# Substitutions in a minibinder against the putative hydrolase F7732_14170

The target is the putative metal-dependent hydrolase F7732_14170. Its binding site is largely helical, bordered by loops, and mixes aromatic, small and charged side chains.

Target sequence: MNLQYPIGKFQHPGKITAEHVNSWIDDIKNLPNRLQQLVGTLSEEQLDTAYRDGGWTVRQVVHHIADSHMNAYIRFKWALTEDQPVIKAYHEAKWAELPDTKMPIGVSISLISALHERWTYLLQNLDDDNLKVIFIHPDSGEVTLEENIGRYAWHGEHHLAHIQALCSRMDWL

Starting binder, 67 residues: MSRAALAEFAYRYKKMKAFYEFRKGRIEAKEEEGVPVSEEAKEELEDAEEDVEEYEEELEAFIARAR

A model of the two together, with the target as the first chain:
């Protein structure tokens, strides 16, 4: 028994376990519903409020999640079908200024929901060898798929946290 | 803060703290192996730390309002 402990005591800090991967996949799976619950009733004025001085508006953050996670999903597929591909980084700040980021958020909420359904189905069917496959990020270097699952579980949580902090600070919810 | 909102804060805090500790451990492991740590990894750790700090500040504000 872990007499003992929620996690094994033999693992080095930063070592990725099956428990990490499963938890991260669940985080990715649940993000669309959590995002909808958080932003689904905000007014246009609330959506167009920056989450901090100099930051993106809530509307921009929602569209950014869609853009970022589309890129992430495609990178997983490239890594699984190419030999250590070099992926293209994108200019997220410039993408957040494009005209489609001014659209109603419902379009991106729907996109994120459908995307995450396909994405988590793919992730749940990866074996241990698949999880060790890499792609090359031009700025970060080699990234394993298991590491990238954790990155995007955090990415979703990170943006939810900013929006929730704004909502709490403004007493909107 | 409702009970549901408090439960969400507690869940979020645990996840943010776990992500911060994981990223810190990854950097320490690379340093032990003599592997260079990219500037992006350092920035991600800094972002994760800021998330934890922001959450802790919200909890302190909540506790202050509950008095």
């Amino acid at each position: 028994m872990n007499l003992q402990y929620p996690i094994g005591k033999f693992q080095h800090p930063g070592k990725i376990t099956a428990e990490h991967v499963n938890s991260w996949i669940d985080d990715i799976k649940n993000l669309p519903n959590r995002l909808q619950q958080l932003v689904g009733t905000l007014s246009e004025e609330q959506l167009d409020t920056a989450y901090r001085d100099g930051g993106w508006t809530v509307r921009q953050v929602v569209h950014h999640i869609a853009d970022s996670h589309m890129n992430a999903y495609i990178r997983f597929k490239w890594a699984l079908t190419e030999d250590q591909p070099v992926i293209k980084a994108y200019h997220e700040a410039k993408w957040a200024e494009l005209p489609d980021t001014k659209m109603p958020i419902g379009v991106s909420i729907s996109l994120i929901s459908a995307l995450h359904e396909r994405w988590t189905y793919l992730l749940q069917n990866l074996d241990d060898d698949n999880l060790k496959v890499i792609f090359i990020h031009p700025d970060s270097g080699e990234v394993t798929l298991e590491e990238n699952i954790g990155r995007y579980a955090w990415h979703g949580e990170h943006h939810l946290a900013h929006i929730q902090a704004l909502c709490s600070r403004m007493d909107w919810l | 803060m409702s009970r549901a909102a408090l439960a969400e804060f507690a869940y979020r805090y645990k996840k943010m703290k776990a992500f911060y500790e994981f990223r810190k451990g990854r950097i320490e492991a690379k340093e032990e192996e003599g592997v260079p740590v990219s500037e992006e990894a350092k920035e991600e750790l800094e972002d994760a730390e800021e998330d934890v700090e922001e959450y802790e500040e919200e909890l302190e504000a909540f506790i202050a309002r509950a008095r």

All structures and binding effects described here are computed, not measured. Each trial makes one substitution in the current lead, the best binder so far.

## Trial 1: Glu54→Asp

Is predicted binding preserved, improved, or reduced following Glu54→Asp?

Result: Preserved, and the starting design remains the current lead. On the binder's second helix, Glu54 rests against target Ala165, while the shorter aspartate only grazes target Arg52. That Ala165 contact appears dispensable.

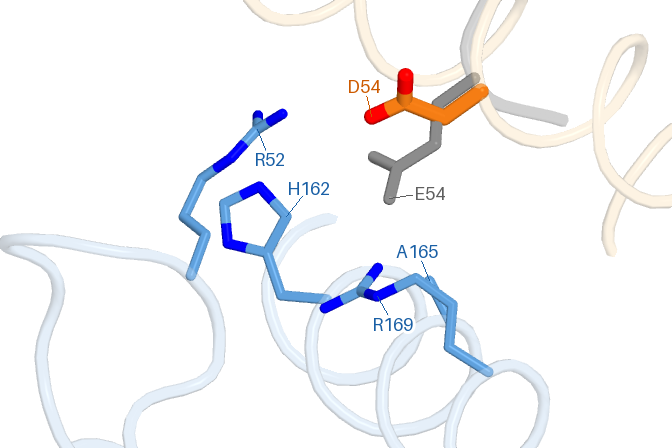
Glu54→Asp, with the old side chain gray, the new one orange, and target Arg52, His162, Ala165 and Arg169 blue. Dashes in these pictures mark polar contacts in a single prediction; a bond that most other predictions lack is treated as absent in the text.

## Trial 2: Phe19→Val

Does Phe19→Val compromise predicted binding relative to the current lead?

Result: Yes, it does. On the binder's first helix, Phe19 nestles against target Trp24, Ala153 and Trp154. The valine variant cannot be placed reliably, perhaps because its short, branched side chain cannot span this hydrophobic patch.

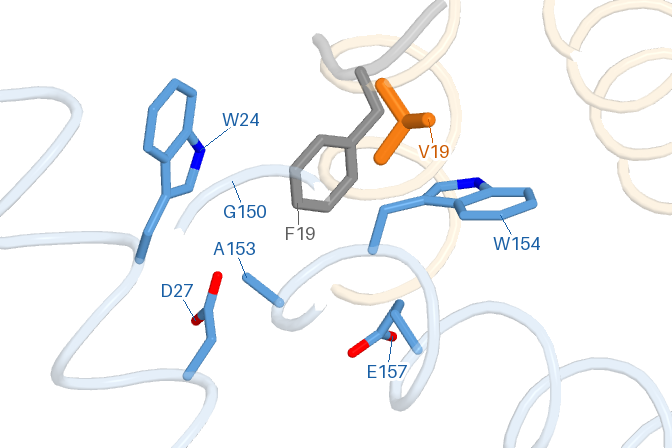
Phe19→Val, overlaid on the earlier design's pose, near target Trp24, Ala153 and Trp154.

## Trial 3: Phe22→His

Will Phe22→His let the binder engage the target more strongly?

Result: No, less strongly, according to the prediction. The first-helix phenylalanine lies against target Gly14, Ile16 and Trp24. With histidine the binding pose is uncertain, and a polar ring may suit this nonpolar surface poorly.

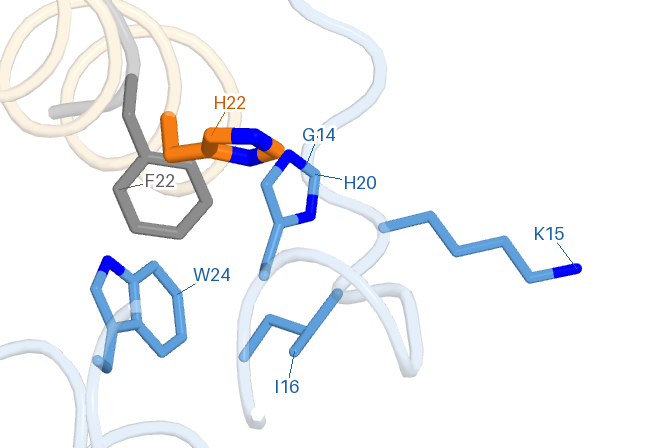
Phe22→His beside target Gly14, Ile16, His20 and Trp24.

## Trial 4: Phe22→Tyr

Is the Phe22→Tyr variant a poorer binder than the current lead?

Result: Yes, it is predicted to be poorer. Tyrosine adds just a hydroxyl, yet no dependable pose emerges. The surface around target Ile16 and Trp24 may not accommodate the added polarity or length.

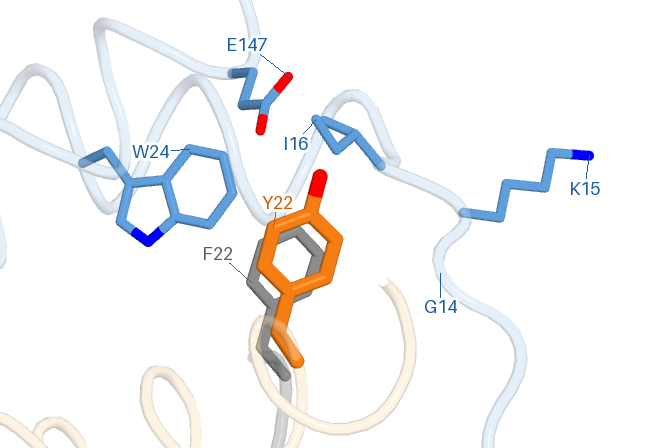
Phe22→Tyr with target Gly14, Ile16, Trp24 and Glu147.

## Trial 5: Arg12→Ser

Should I expect Arg12→Ser to boost binding?

Result: Yes, a large boost is predicted, and this becomes the current lead. The first-helix arginine touches and hydrogen-bonds to target Gln164, whereas serine bonds to target Arg34, Glu157 and Gln164. A small hydroxyl probably fits this polar cluster better than a long cation. Elsewhere, binder Met1, Tyr11 and Arg26 gain contacts, and binder Arg23 no longer crowds the like-charged target Arg151.

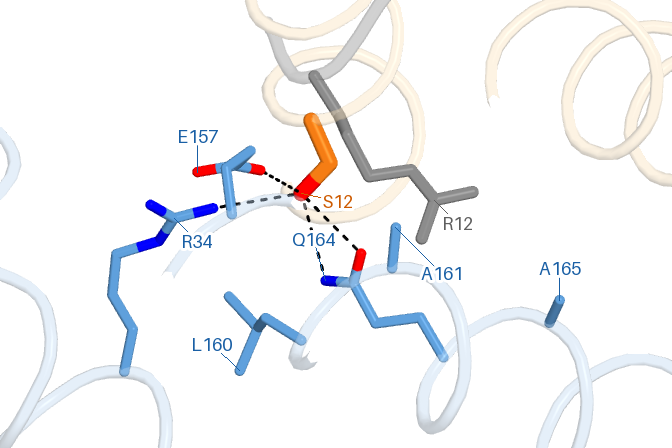
Arg12→Ser among target Arg34, Glu157 and Gln164.

## Trial 6: Glu40→Ala

Is predicted binding preserved, improved, or reduced following Glu40→Ala?

Result: Improved, and the substitution is carried forward. This second-helix position loses its hydrogen bond to target Ser140 but still touches it. The gain may come from removing a negative charge that, in the starting design, lies near target Asp139.

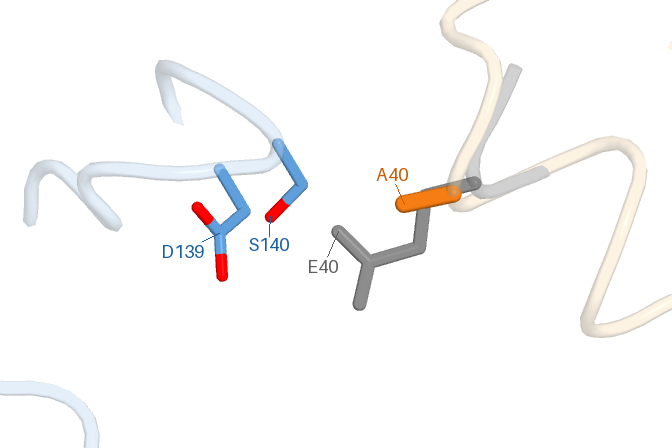
Glu40→Ala next to target Asp139 and Ser140.

## Trial 7: Glu8→Ser

Does Glu8→Ser compromise binding relative to the current lead?

Result: Yes, modelled binding weakens. Serine still hydrogen-bonds from the first helix to target Gln164 but gives up glutamate's salt bridge with target Arg34. Binder Ser12 also loses its bond to that arginine, suggesting that the acid organizes a small network.

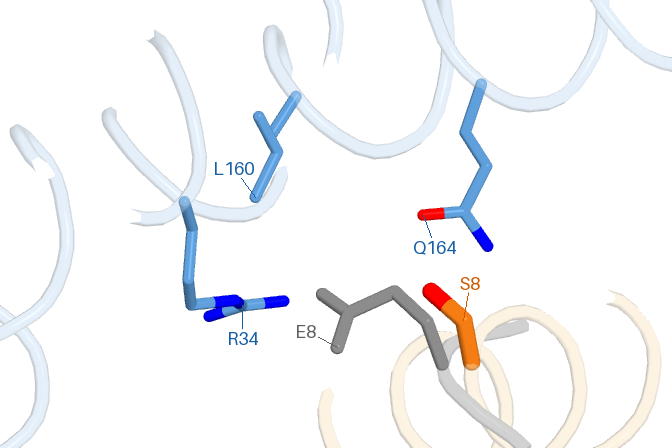
Glu8→Ser near target Arg34, Leu160 and Gln164.

## Trial 8: Phe9→Ser

Will Phe9→Ser let the binder engage the target more strongly?

Result: No, weaker engagement is expected. The first-helix phenylalanine only brushes target Ser168, and serine makes no lasting contact. So small a difference does not explain the decline.

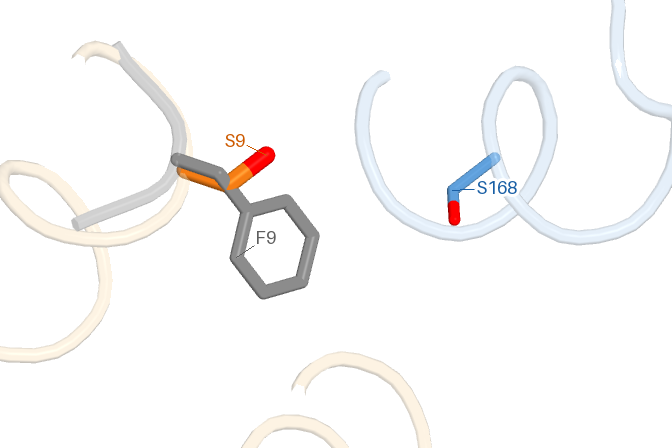
Phe9→Ser with target Ser168.

## Trial 9: Phe62→Ala

Is the Phe62→Ala variant a poorer binder than the current lead?

Result: No, it is predicted to bind better and becomes the current lead. The second-helix phenylalanine has no stable target contact, and alanine merely skims target Ser168, so the benefit is probably indirect. Binder Phe9 now settles against target Ala165 and Ser168, and binder Ser2 forms a backbone hydrogen bond with target Leu173, although binder Ala40, Asp47 and Asp51 lose contacts.

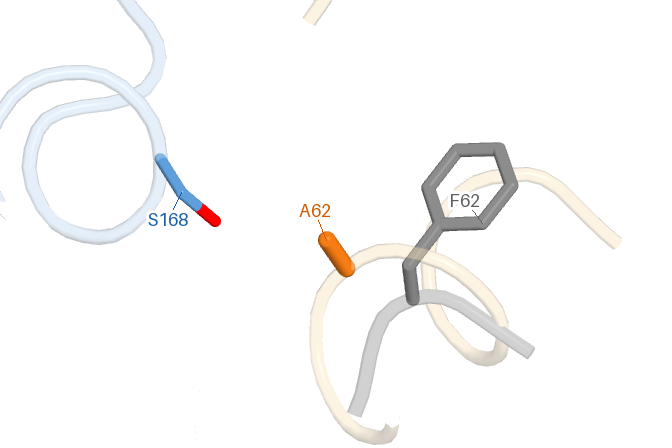
Phe62→Ala with target Ser168.

## Trial 10: Phe22→Leu

Should I expect Phe22→Leu to boost binding?

Result: No, expect little change, so phenylalanine stays. Leucine keeps contact with target Gly14 and Trp24 while losing Ile16 and His20. Taken with the histidine and tyrosine trials on the starting design, this suggests that nonpolar character matters more here than aromaticity.

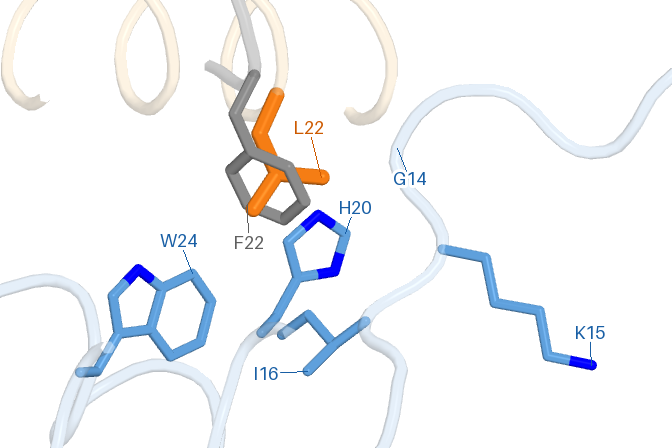
Phe22→Leu beside target Gly14, Ile16, His20 and Trp24.

## Trial 11: Arg23→Tyr

Is predicted binding preserved, improved, or reduced following Arg23→Tyr?

Result: Greatly reduced. The first-helix arginine lightly touches target Trp154, and tyrosine just reaches target Arg151. Binder Phe19 loses contact with target Glu157, but these modest shifts hardly account for so large a drop.

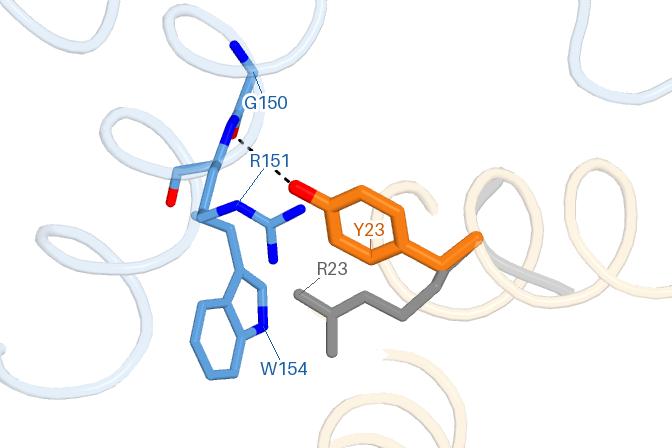
Arg23→Tyr near target Gly150, Arg151 and Trp154.

## Trial 12: Glu58→Tyr

Does Glu58→Tyr compromise predicted binding relative to the current lead?

Result: Yes, severely. The second-helix glutamate lies against target Ala165 and Arg169 and forms a salt bridge with the latter. Tyrosine scarcely meets that arginine, and binder Ser2 loses its backbone bond to target Leu173. The missing charge pair is a likely cause.

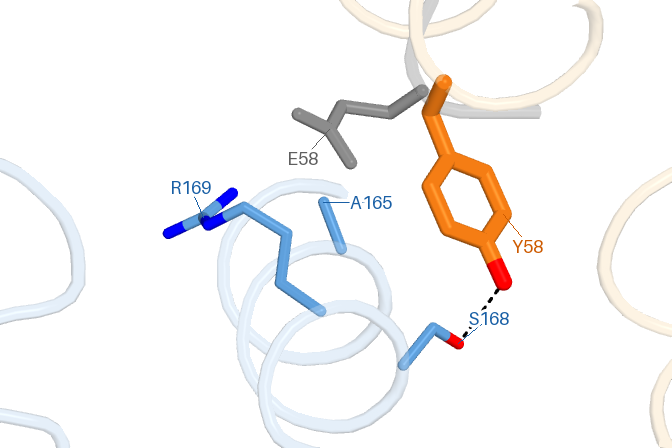
Glu58→Tyr alongside target Ala165, Ser168 and Arg169.

## Trial 13: Glu8→Asn

Will Glu8→Asn let the binder engage the target more strongly?

Result: No, less strongly in the model. Neutral asparagine forfeits the salt bridge with target Arg34 and only grazes target Gln164. As with serine, the missing negative charge seems to matter.

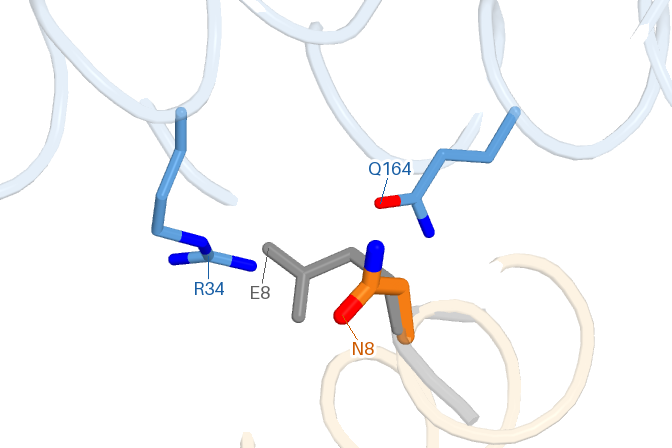
Glu8→Asn with target Arg34 and Gln164.

## Trial 14: Arg23→Met

Is the Arg23→Met variant a poorer binder than the current lead?

Result: Yes, it is computed to be poorer. Methionine makes fuller contact with target Trp154 than arginine does, and binder Asp51 regains a hydrogen bond to target His158. The contacts therefore leave the preference for arginine unexplained.

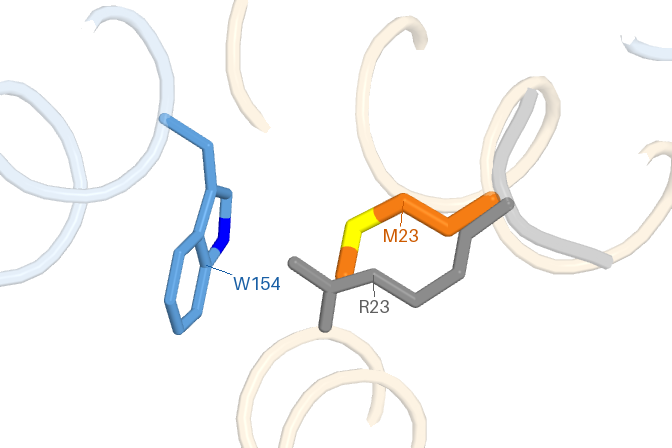
Arg23→Met beside target Trp154.

## Trial 15: Arg26→Met

Should I expect Arg26→Met to boost binding?

Result: No, expect a decline. The first-helix arginine forms a salt bridge with target Glu147, hydrogen-bonds to the backbone of target Gly14 and leans on target Ile16. Methionine retains only packing against Gly14, probably because it offers neither a charge nor a side-chain hydrogen-bond donor.

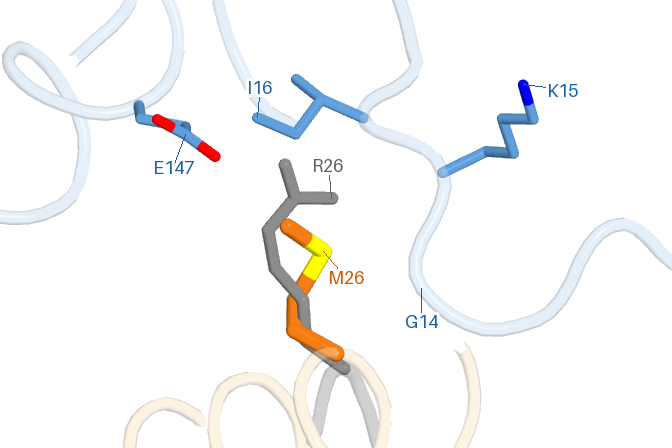
Arg26→Met among target Gly14, Ile16 and Glu147.

## Trial 16: Tyr55→Ile

Is predicted binding preserved, improved, or reduced following Tyr55→Ile?

Result: Improved, and this becomes the current lead. Isoleucine keeps the second helix against target Ala161 and His162, without tyrosine's hydrogen bond to the histidine. Its smaller size may let neighbours seat better: binder Phe9 and Ser12 now reach target Ala161, and binder Tyr11 bonds to target Asp27.

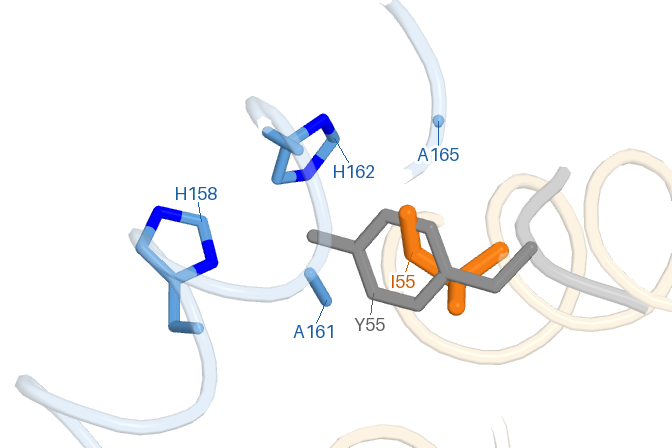
Tyr55→Ile near target His158, Ala161, His162 and Ala165.

## Trial 17: Glu32→Trp

Does Glu32→Trp compromise predicted binding relative to the current lead?

Result: No, it roughly matches it, and glutamate stays. Neither side chain at this first-helix position contacts the target consistently, so the added hydrophobic bulk apparently finds no partner.

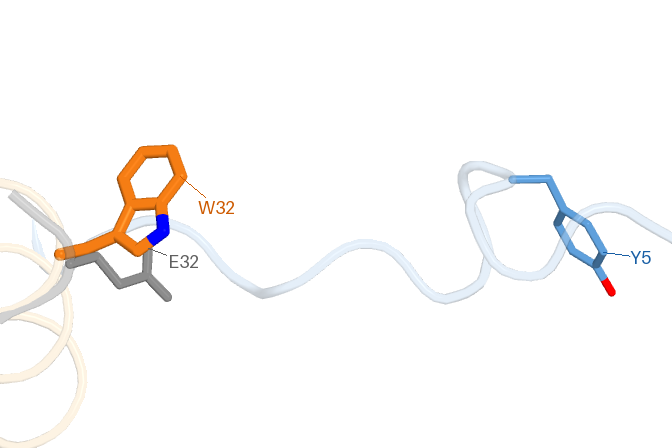
Glu32→Trp with target Tyr5.

## Trial 18: Phe19→Met

Will Phe19→Met let the binder engage the target more strongly?

Result: No, about as strongly in the model, so phenylalanine stays. Its ring contacts target Trp24, Gly150, Arg151 and Trp154, while methionine meets target Ala153 and Trp154. Methionine's length and flexibility may provide the reach that valine lacks.

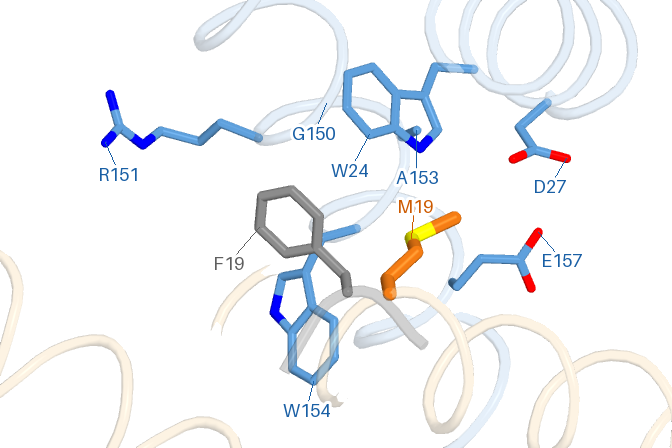
Phe19→Met among target Trp24, Gly150, Arg151, Ala153 and Trp154.

## Trial 19: Tyr11→Phe

Is the Tyr11→Phe variant a poorer binder than the current lead?

Result: No, it is predicted to be equivalent, and tyrosine stays. Either ring on the first helix rests against target Arg34. Phenylalanine loses the hydrogen bond to target Asp27, which appears to contribute little.

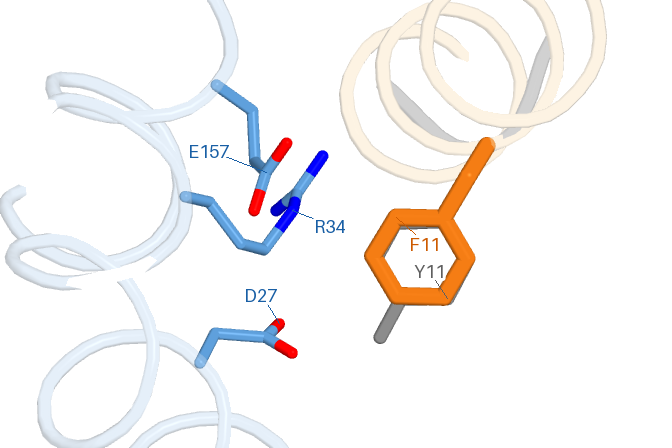
Tyr11→Phe near target Asp27, Arg34 and Glu157.

## The final design

The best design combines Arg12→Ser, Glu40→Ala, Phe62→Ala and Tyr55→Ile. It is predicted to bind far better than the start, with a confidently modelled interface.

Final sequence: MSRAALAEFAYSYKKMKAFYEFRKGRIEAKEEEGVPVSEAAKEELEDAEEDVEEIEEELEAAIARAR

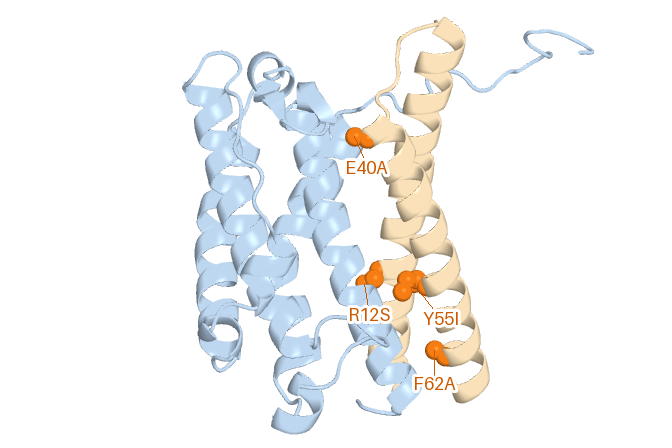
The whole final complex, with the target pale blue, the binder pale orange, and side chains that differ from the start as orange spheres.

## What does this target want from a binder?

The predictions favor sizeable nonpolar side chains at binder positions 19 and 22, over the patch around target Trp24 and Trp154. Phenylalanine serves at both, as does methionine at 19 or leucine at 22. They also favor charge pairs, with binder Glu8, Arg26 and Glu58 meeting target Arg34, Glu147 and Arg169, respectively. Binder Arg23 is preferred for unclear reasons.

Elsewhere on the binder, smaller residues can fare better: hydrogen-bonding serine at 12, isoleucine at 55, and alanine at 40 and 62. The predictions argue against valine at 19, polar rings at 22, serine at 9, and neutral replacements at 8, 23, 26 or 58.